User: The target is a PRC-barrel domain-containing protein from Geodermatophilaceae.

Target sequence: MTADFWNFRDFRPVSAGDIDLSGFEVMGRDGSIGVVDKATNKVSASYLVVDTGDWRPHHQVILPAFTVERMDSEGRVVFVDRTRKEIEDAPDVTRAEMRAARFKDRLSGYYHGLYDTGL

Starting minibinder: SEEEERELVYNRGIALVYLKRFYKKKGVMDEETFQRLTAKAQKATVSQLRRLIAILRKGRKAKPNSPEAREVLEEVIRLLESV

All structures and effects here come from comparing computed predictions, not from measurement.

Does Glu7→Gln + Val9→Tyr + Tyr10→Trp in the binder compromise recognition of the target?

Advisor: No, predicted recognition is about the same. In helix 1, Gln7 gives up a salt bridge to target Arg70, while Tyr9 rests on target Arg29 as valine does. Trp10 keeps tyrosine's hydrogen bond to target Glu69 and its packing against Glu69, Arg70 and Phe79. The parent sequence, meaning the best design so far, stays unchanged.

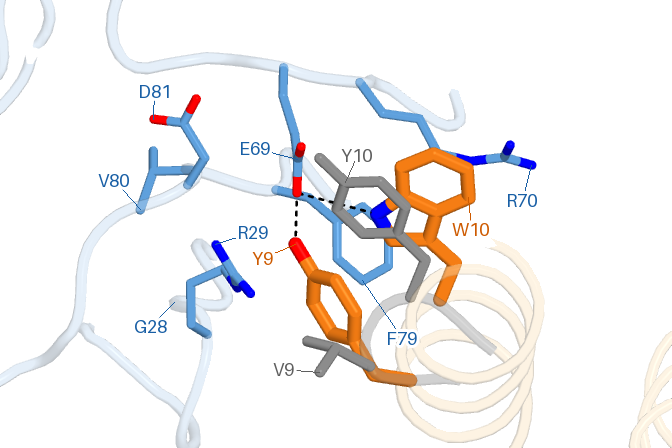
Tyr10→Trp and Val9→Tyr near target Arg29, Glu69, Arg70 and Phe79, with old side chains gray, new ones orange and target residues blue. Dashes in these pictures mark polar contacts in a single prediction; the text follows the consensus of the predictions, so the two can differ.

User: Would the Arg21→Lys mutant lose grip on the target?

Advisor: Yes, its grip is expected to loosen. Arg21 in helix 1 hydrogen-bonds to the backbone of target Gly75. The mutant cannot be placed reliably, but the shorter lysine may be unable to keep that bond.

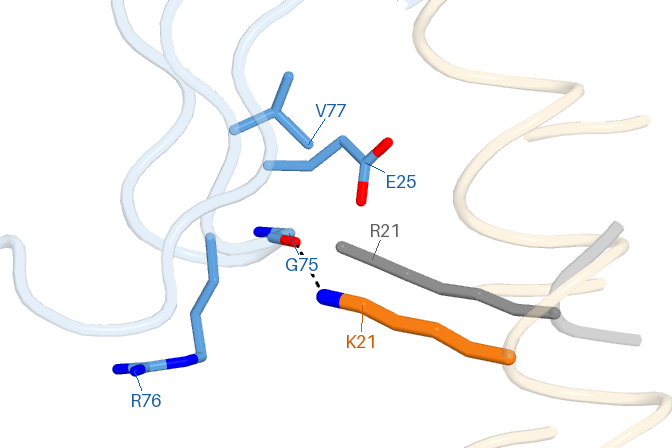
Arg21→Lys beside target Glu25 and Gly75.

User: Is Glu7→Asp + Ile14→Arg + Arg60→Lys a downgrade from the parent sequence?

Advisor: Yes, a predicted downgrade. In the parent, Glu7 pairs with target Arg70, Ile14 in helix 1 touches target Phe79, and Arg60 in helix 3 pairs with target Glu74. The mutant's contacts are uncertain. A charge at a nonpolar contact could be costly, though any of these swaps may contribute.

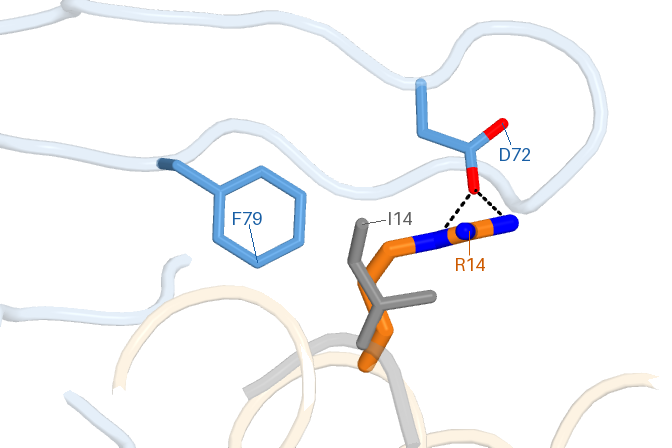
Ile14→Arg beside target Asp72 and Phe79.

User: Imagine a mutant differing only by Gly13→Trp + Ile14→Leu + Arg60→Tyr. How would its affinity compare?

Advisor: Its predicted affinity is lower, with no dependable binding position. Gly13 in helix 1 only grazes target Met27 and Phe79, next to Ile14's contact with Phe79. Tryptophan may overfill that space, and tyrosine cannot replace Arg60's salt bridge to target Glu74, but the effects are not separated.

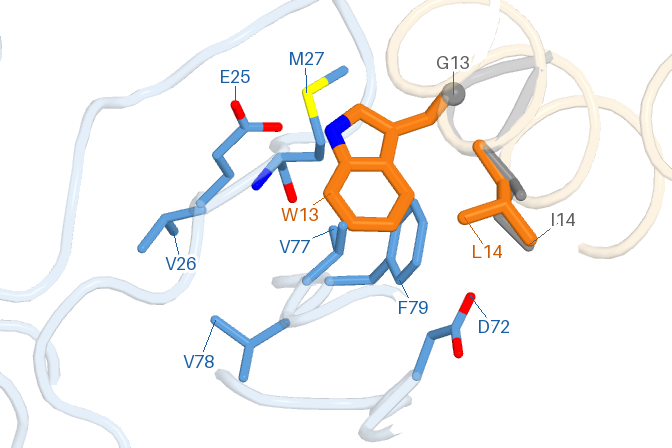
Gly13→Trp and Ile14→Leu laid onto the parent's pose, near target Met27, Val77 and Phe79.

User: Does Tyr10→Trp alone push affinity up or down?

Advisor: Neither direction, by prediction. Here tryptophan loses the hydrogen bond and packing with target Glu69, keeps Arg70 and Phe79, and picks up Met71 and Asp72. The gains and losses may cancel.

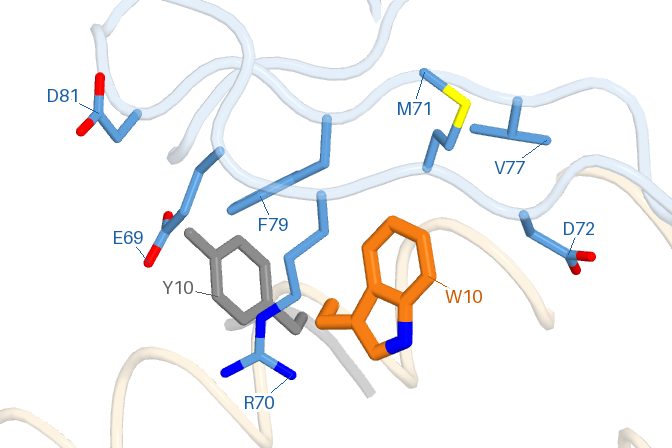
Tyr10→Trp among target Glu69, Arg70, Met71, Asp72 and Phe79.

User: Is the Tyr10→Ile mutant a stronger or weaker binder than the parent sequence?

Advisor: Weaker, as modelled, and its placement is unresolved. Since tryptophan manages without the hydrogen bond to target Glu69, this parent may depend more on having a broad ring against target Arg70 and Phe79.

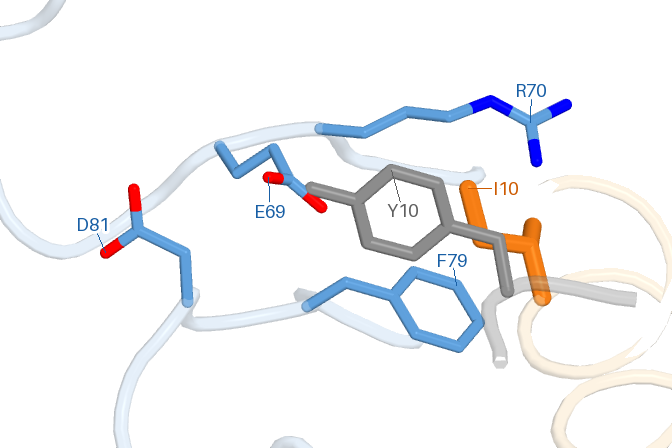
Tyr10→Ile beside target Glu69, Arg70 and Phe79.

User: Does Arg6→Val + Ile14→Tyr + Lys20→Phe compromise recognition?

Advisor: Yes, predicted recognition suffers. Along the parent's helix 1, Arg6 pairs with target Glu69 while lying near the like-charged Arg29, Ile14 meets target Phe79, and Lys20 just brushes target Asp54. The lost salt bridge or tyrosine's bulk might be responsible, but there is no trustworthy complex to show which.

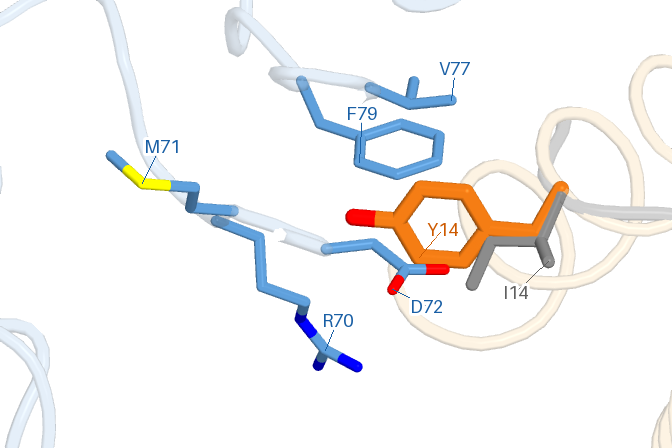
Ile14→Tyr laid onto the parent's pose, near target Asp72, Val77 and Phe79.

User: Would Ile14→Leu alone loosen the binder's grip?

Advisor: No, its predicted grip tightens. Isoleucine touches target Phe79, whereas leucine also reaches Asp72 and Val77. Branching farther from the backbone probably fits this patch better. This mutant becomes the parent sequence.

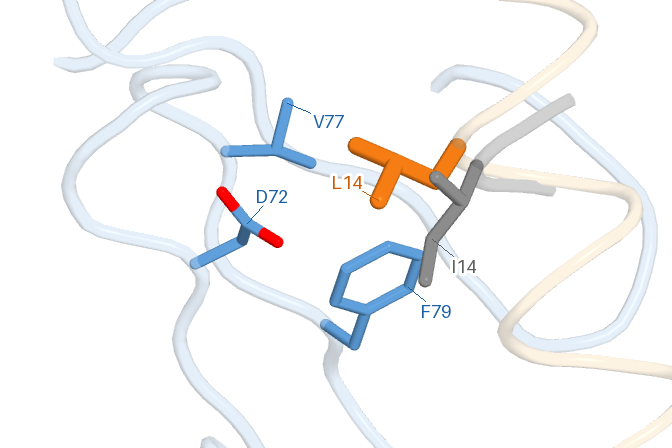
Ile14→Leu beside target Asp72, Val77 and Phe79.

User: Should Tyr18→Phe + Arg21→Thr + Arg57→Lys be considered a downgrade?

Advisor: Yes, a large predicted downgrade, leaving no clear docking arrangement. In the parent, Tyr18 in helix 1 leans on target Gly75. Arg21 bonds to that glycine's backbone and now also pairs with target Glu25, while Arg57 in helix 3 bridges target Asp72 and Glu74. Losing both arginines' forked, charged tips plausibly undoes these links, although no swap is isolated.

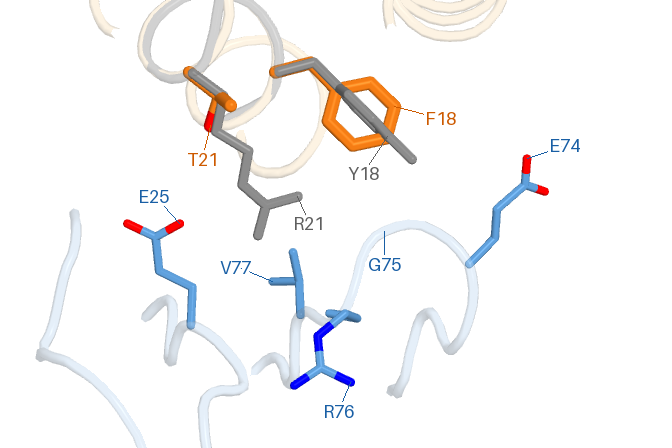
Arg21→Thr and Tyr18→Phe laid onto the parent's pose, near target Glu25, Glu74 and Gly75.

User: Imagine changing only Val9→Arg. How would affinity compare?

Advisor: Predicted affinity is far higher. Valine scarcely reaches target Arg29 in this parent, while arginine lies against it and forms a salt bridge with target Glu69. That seems to outweigh both the nearby like charge and Leu14's lost contact with target Phe79. Arg9 joins the parent sequence.

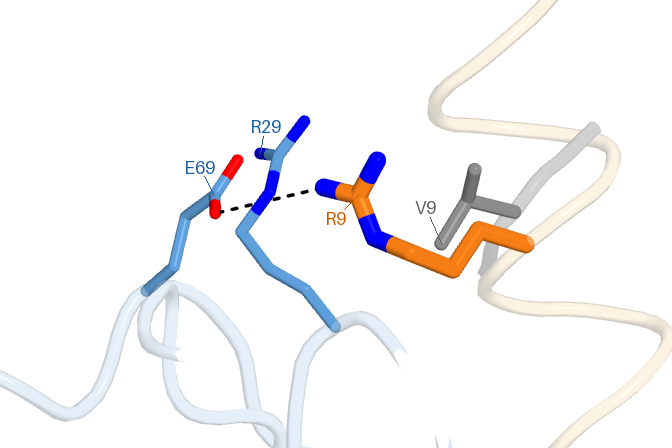
Val9→Arg beside target Arg29 and Glu69.

User: On this new parent, does Tyr10→Ile push affinity up or down?

Advisor: Neither, the prediction suggests. Isoleucine loses the hydrogen bond to target Glu69 but still sits against Glu69, Arg70 and Phe79, and binder Leu14 regains target Phe79. Perhaps Arg9 now anchors this region well enough to make the ring dispensable, which would explain why the same swap hurts without it. The parent keeps Tyr10.

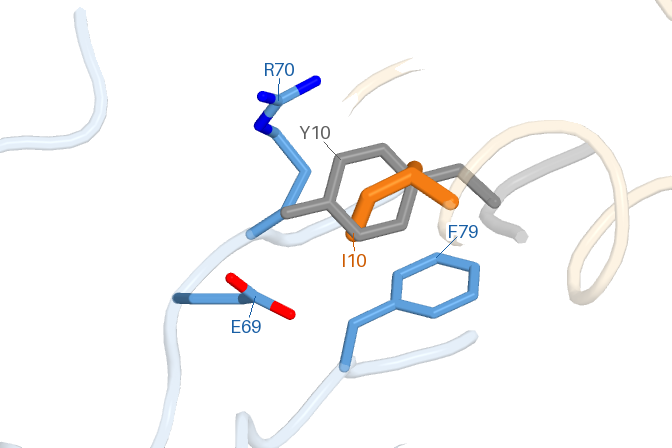
Tyr10→Ile with target Glu69, Arg70 and Phe79.

User: Is the Tyr10→Ile + Gly13→Leu + Lys20→Arg mutant stronger or weaker?

Advisor: Stronger, as computed. Ile10 again keeps the packing without the hydrogen bond, and Arg20 keeps the salt bridge that lysine now makes with target Glu25. Leu13 covers target Met27, Arg29 and Phe79, where glycine offers almost nothing. Elsewhere, Leu14 regains target Phe79 and Val17 loses target Val77. Filling the gap at position 13 is the likeliest cause, though it is not tested alone. All three swaps enter the parent sequence.

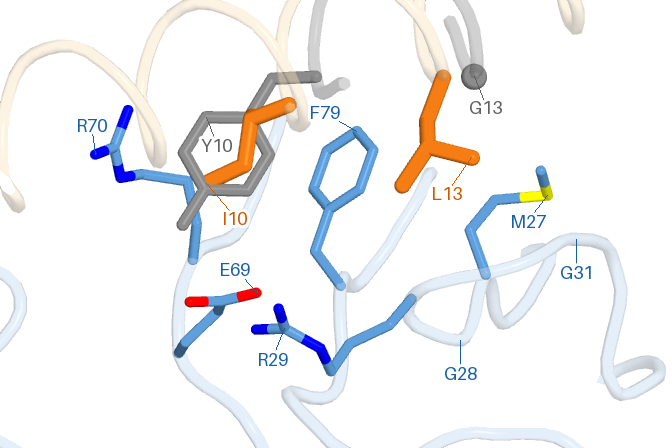
Tyr10→Ile and Gly13→Leu near target Met27, Arg29, Glu69, Arg70 and Phe79.

User: Does Lys61→Arg compromise recognition?

Advisor: Yes, recognition is predicted to worsen. Neither side chain at this helix 3 position touches the target consistently, so the contacts do not explain it.

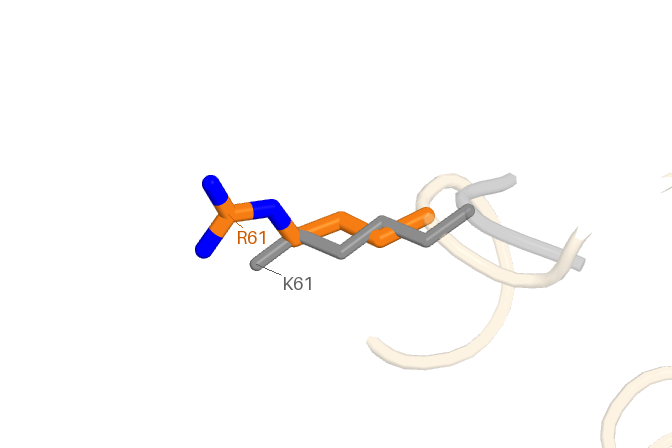
Lys61→Arg, with no target residue close enough to draw.

User: Would the Ile10→Val mutant lose grip?

Advisor: Yes, its modelled grip loosens greatly. Valine retains target Arg70 and Phe79 but no longer reaches Glu69. Tryptophan tolerates that loss in an earlier parent while gaining other contacts, so valine may simply cover too little surface.

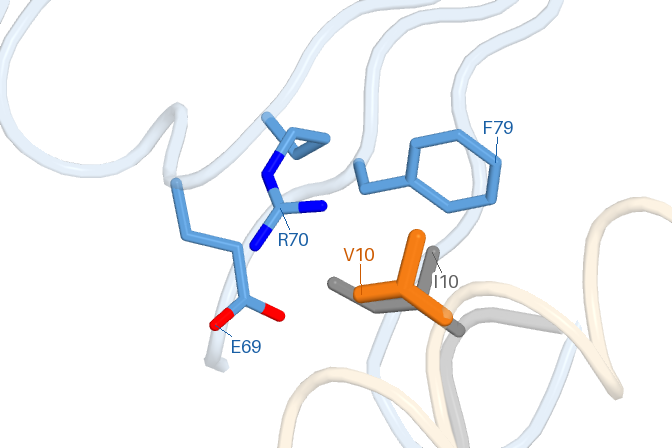
Ile10→Val beside target Glu69, Arg70 and Phe79.

User: Is Val17→Lys a downgrade?

Advisor: Yes, a severe one by prediction. Val17 in helix 1 nestles against target Glu25 and Met27, and the mutant finds no convincing fit. Despite the nearby glutamate, a long, charged side chain probably suits this close packing poorly.

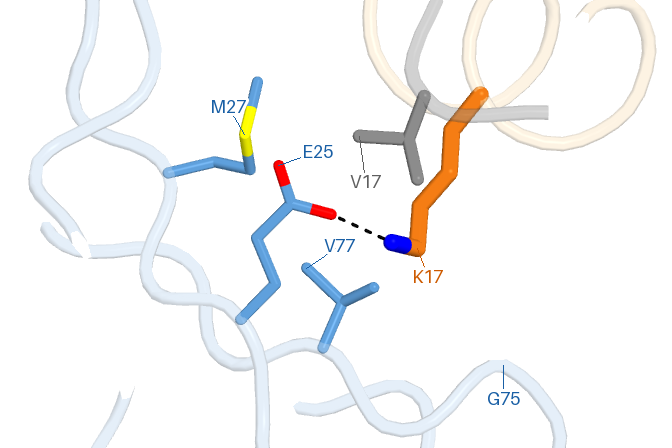
Val17→Lys near target Glu25, Met27 and Val77.

User: Suppose the only difference is Glu2→Asp. How would affinity compare?

Advisor: Expected affinity is roughly unchanged. Neither residue, at the start of helix 1, makes lasting contact with the target, so the shortening presumably matters little. The parent keeps Glu2.

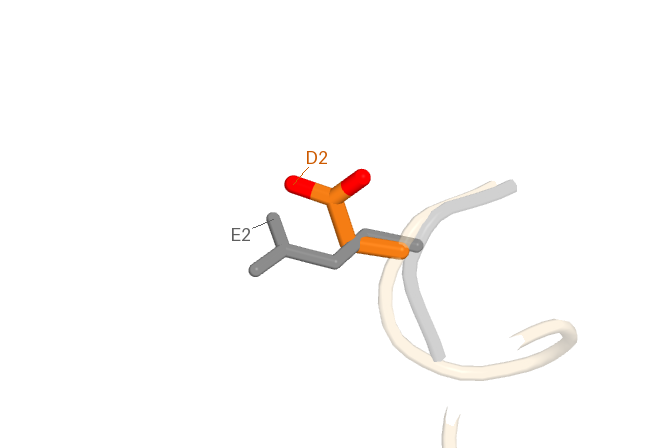
Glu2→Asp, with no target residue near enough to show.

User: Does Glu7→Thr + Leu13→Gln + Arg57→Asn push affinity up or down?

Advisor: Far down, according to the prediction, with no reliable bound structure. Neutral replacements cannot keep the salt bridges from Glu7 to target Arg70 or from Arg57 to target Asp72 and Glu74. Glutamine also puts a polar group where leucine covers target Met27 and Phe79. Any of these could contribute.

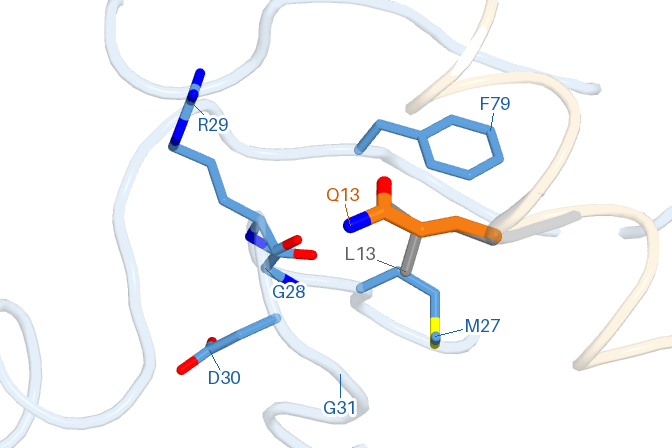
Leu13→Gln laid onto the parent's pose, near target Met27, Arg29 and Phe79.

User: Which design is best overall, and what does this target want from a binder?

Advisor: The best carries Val9→Arg + Tyr10→Ile + Gly13→Leu + Ile14→Leu + Lys20→Arg. It is predicted to bind far better than the starting design, with a confidently modelled interface.

Final sequence: SEEEERELRINRLLALVYLRRFYKKKGVMDEETFQRLTAKAQKATVSQLRRLIAILRKGRKAKPNSPEAREVLEEVIRLLESV

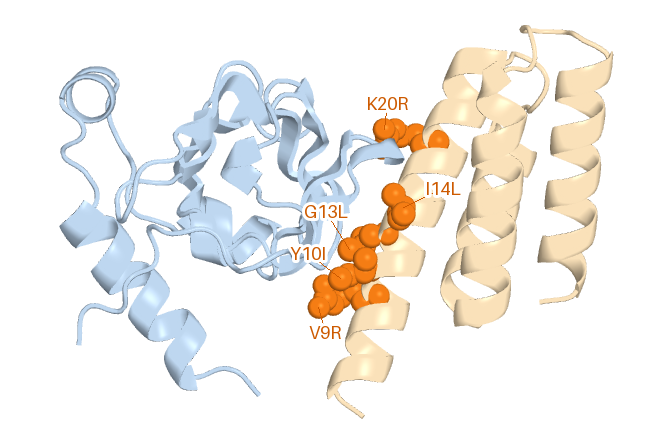
The whole final complex, with the target pale blue, the binder pale orange and side chains that differ from the start as orange spheres.

The predictions favor a nonpolar stripe along binder helix 1, made of Ile10, Leu13, Leu14 and Val17, covering the target's strands around Met27, Val77 and Phe79. They also favor complementary charges around it: Arg9 for target Glu69, Glu7 for target Arg70, Arg20 and Arg21 for target Glu25, and Arg57 and Arg60 for the target's Asp72 and Glu74 patch. Leu14 and especially Arg9 have the clearest support, since each helps as a single swap.

The predictions disfavor shrinking position 10 to valine and putting lysine at 17 or 21, and, for unclear reasons, arginine at 61. Isoleucine at 10 is tolerated only once Leu14 and Arg9 are present. Bulky rings or polar side chains at 13 and 14, and replacements of Arg57 or Arg60, also look risky, although that evidence comes only from combined swaps.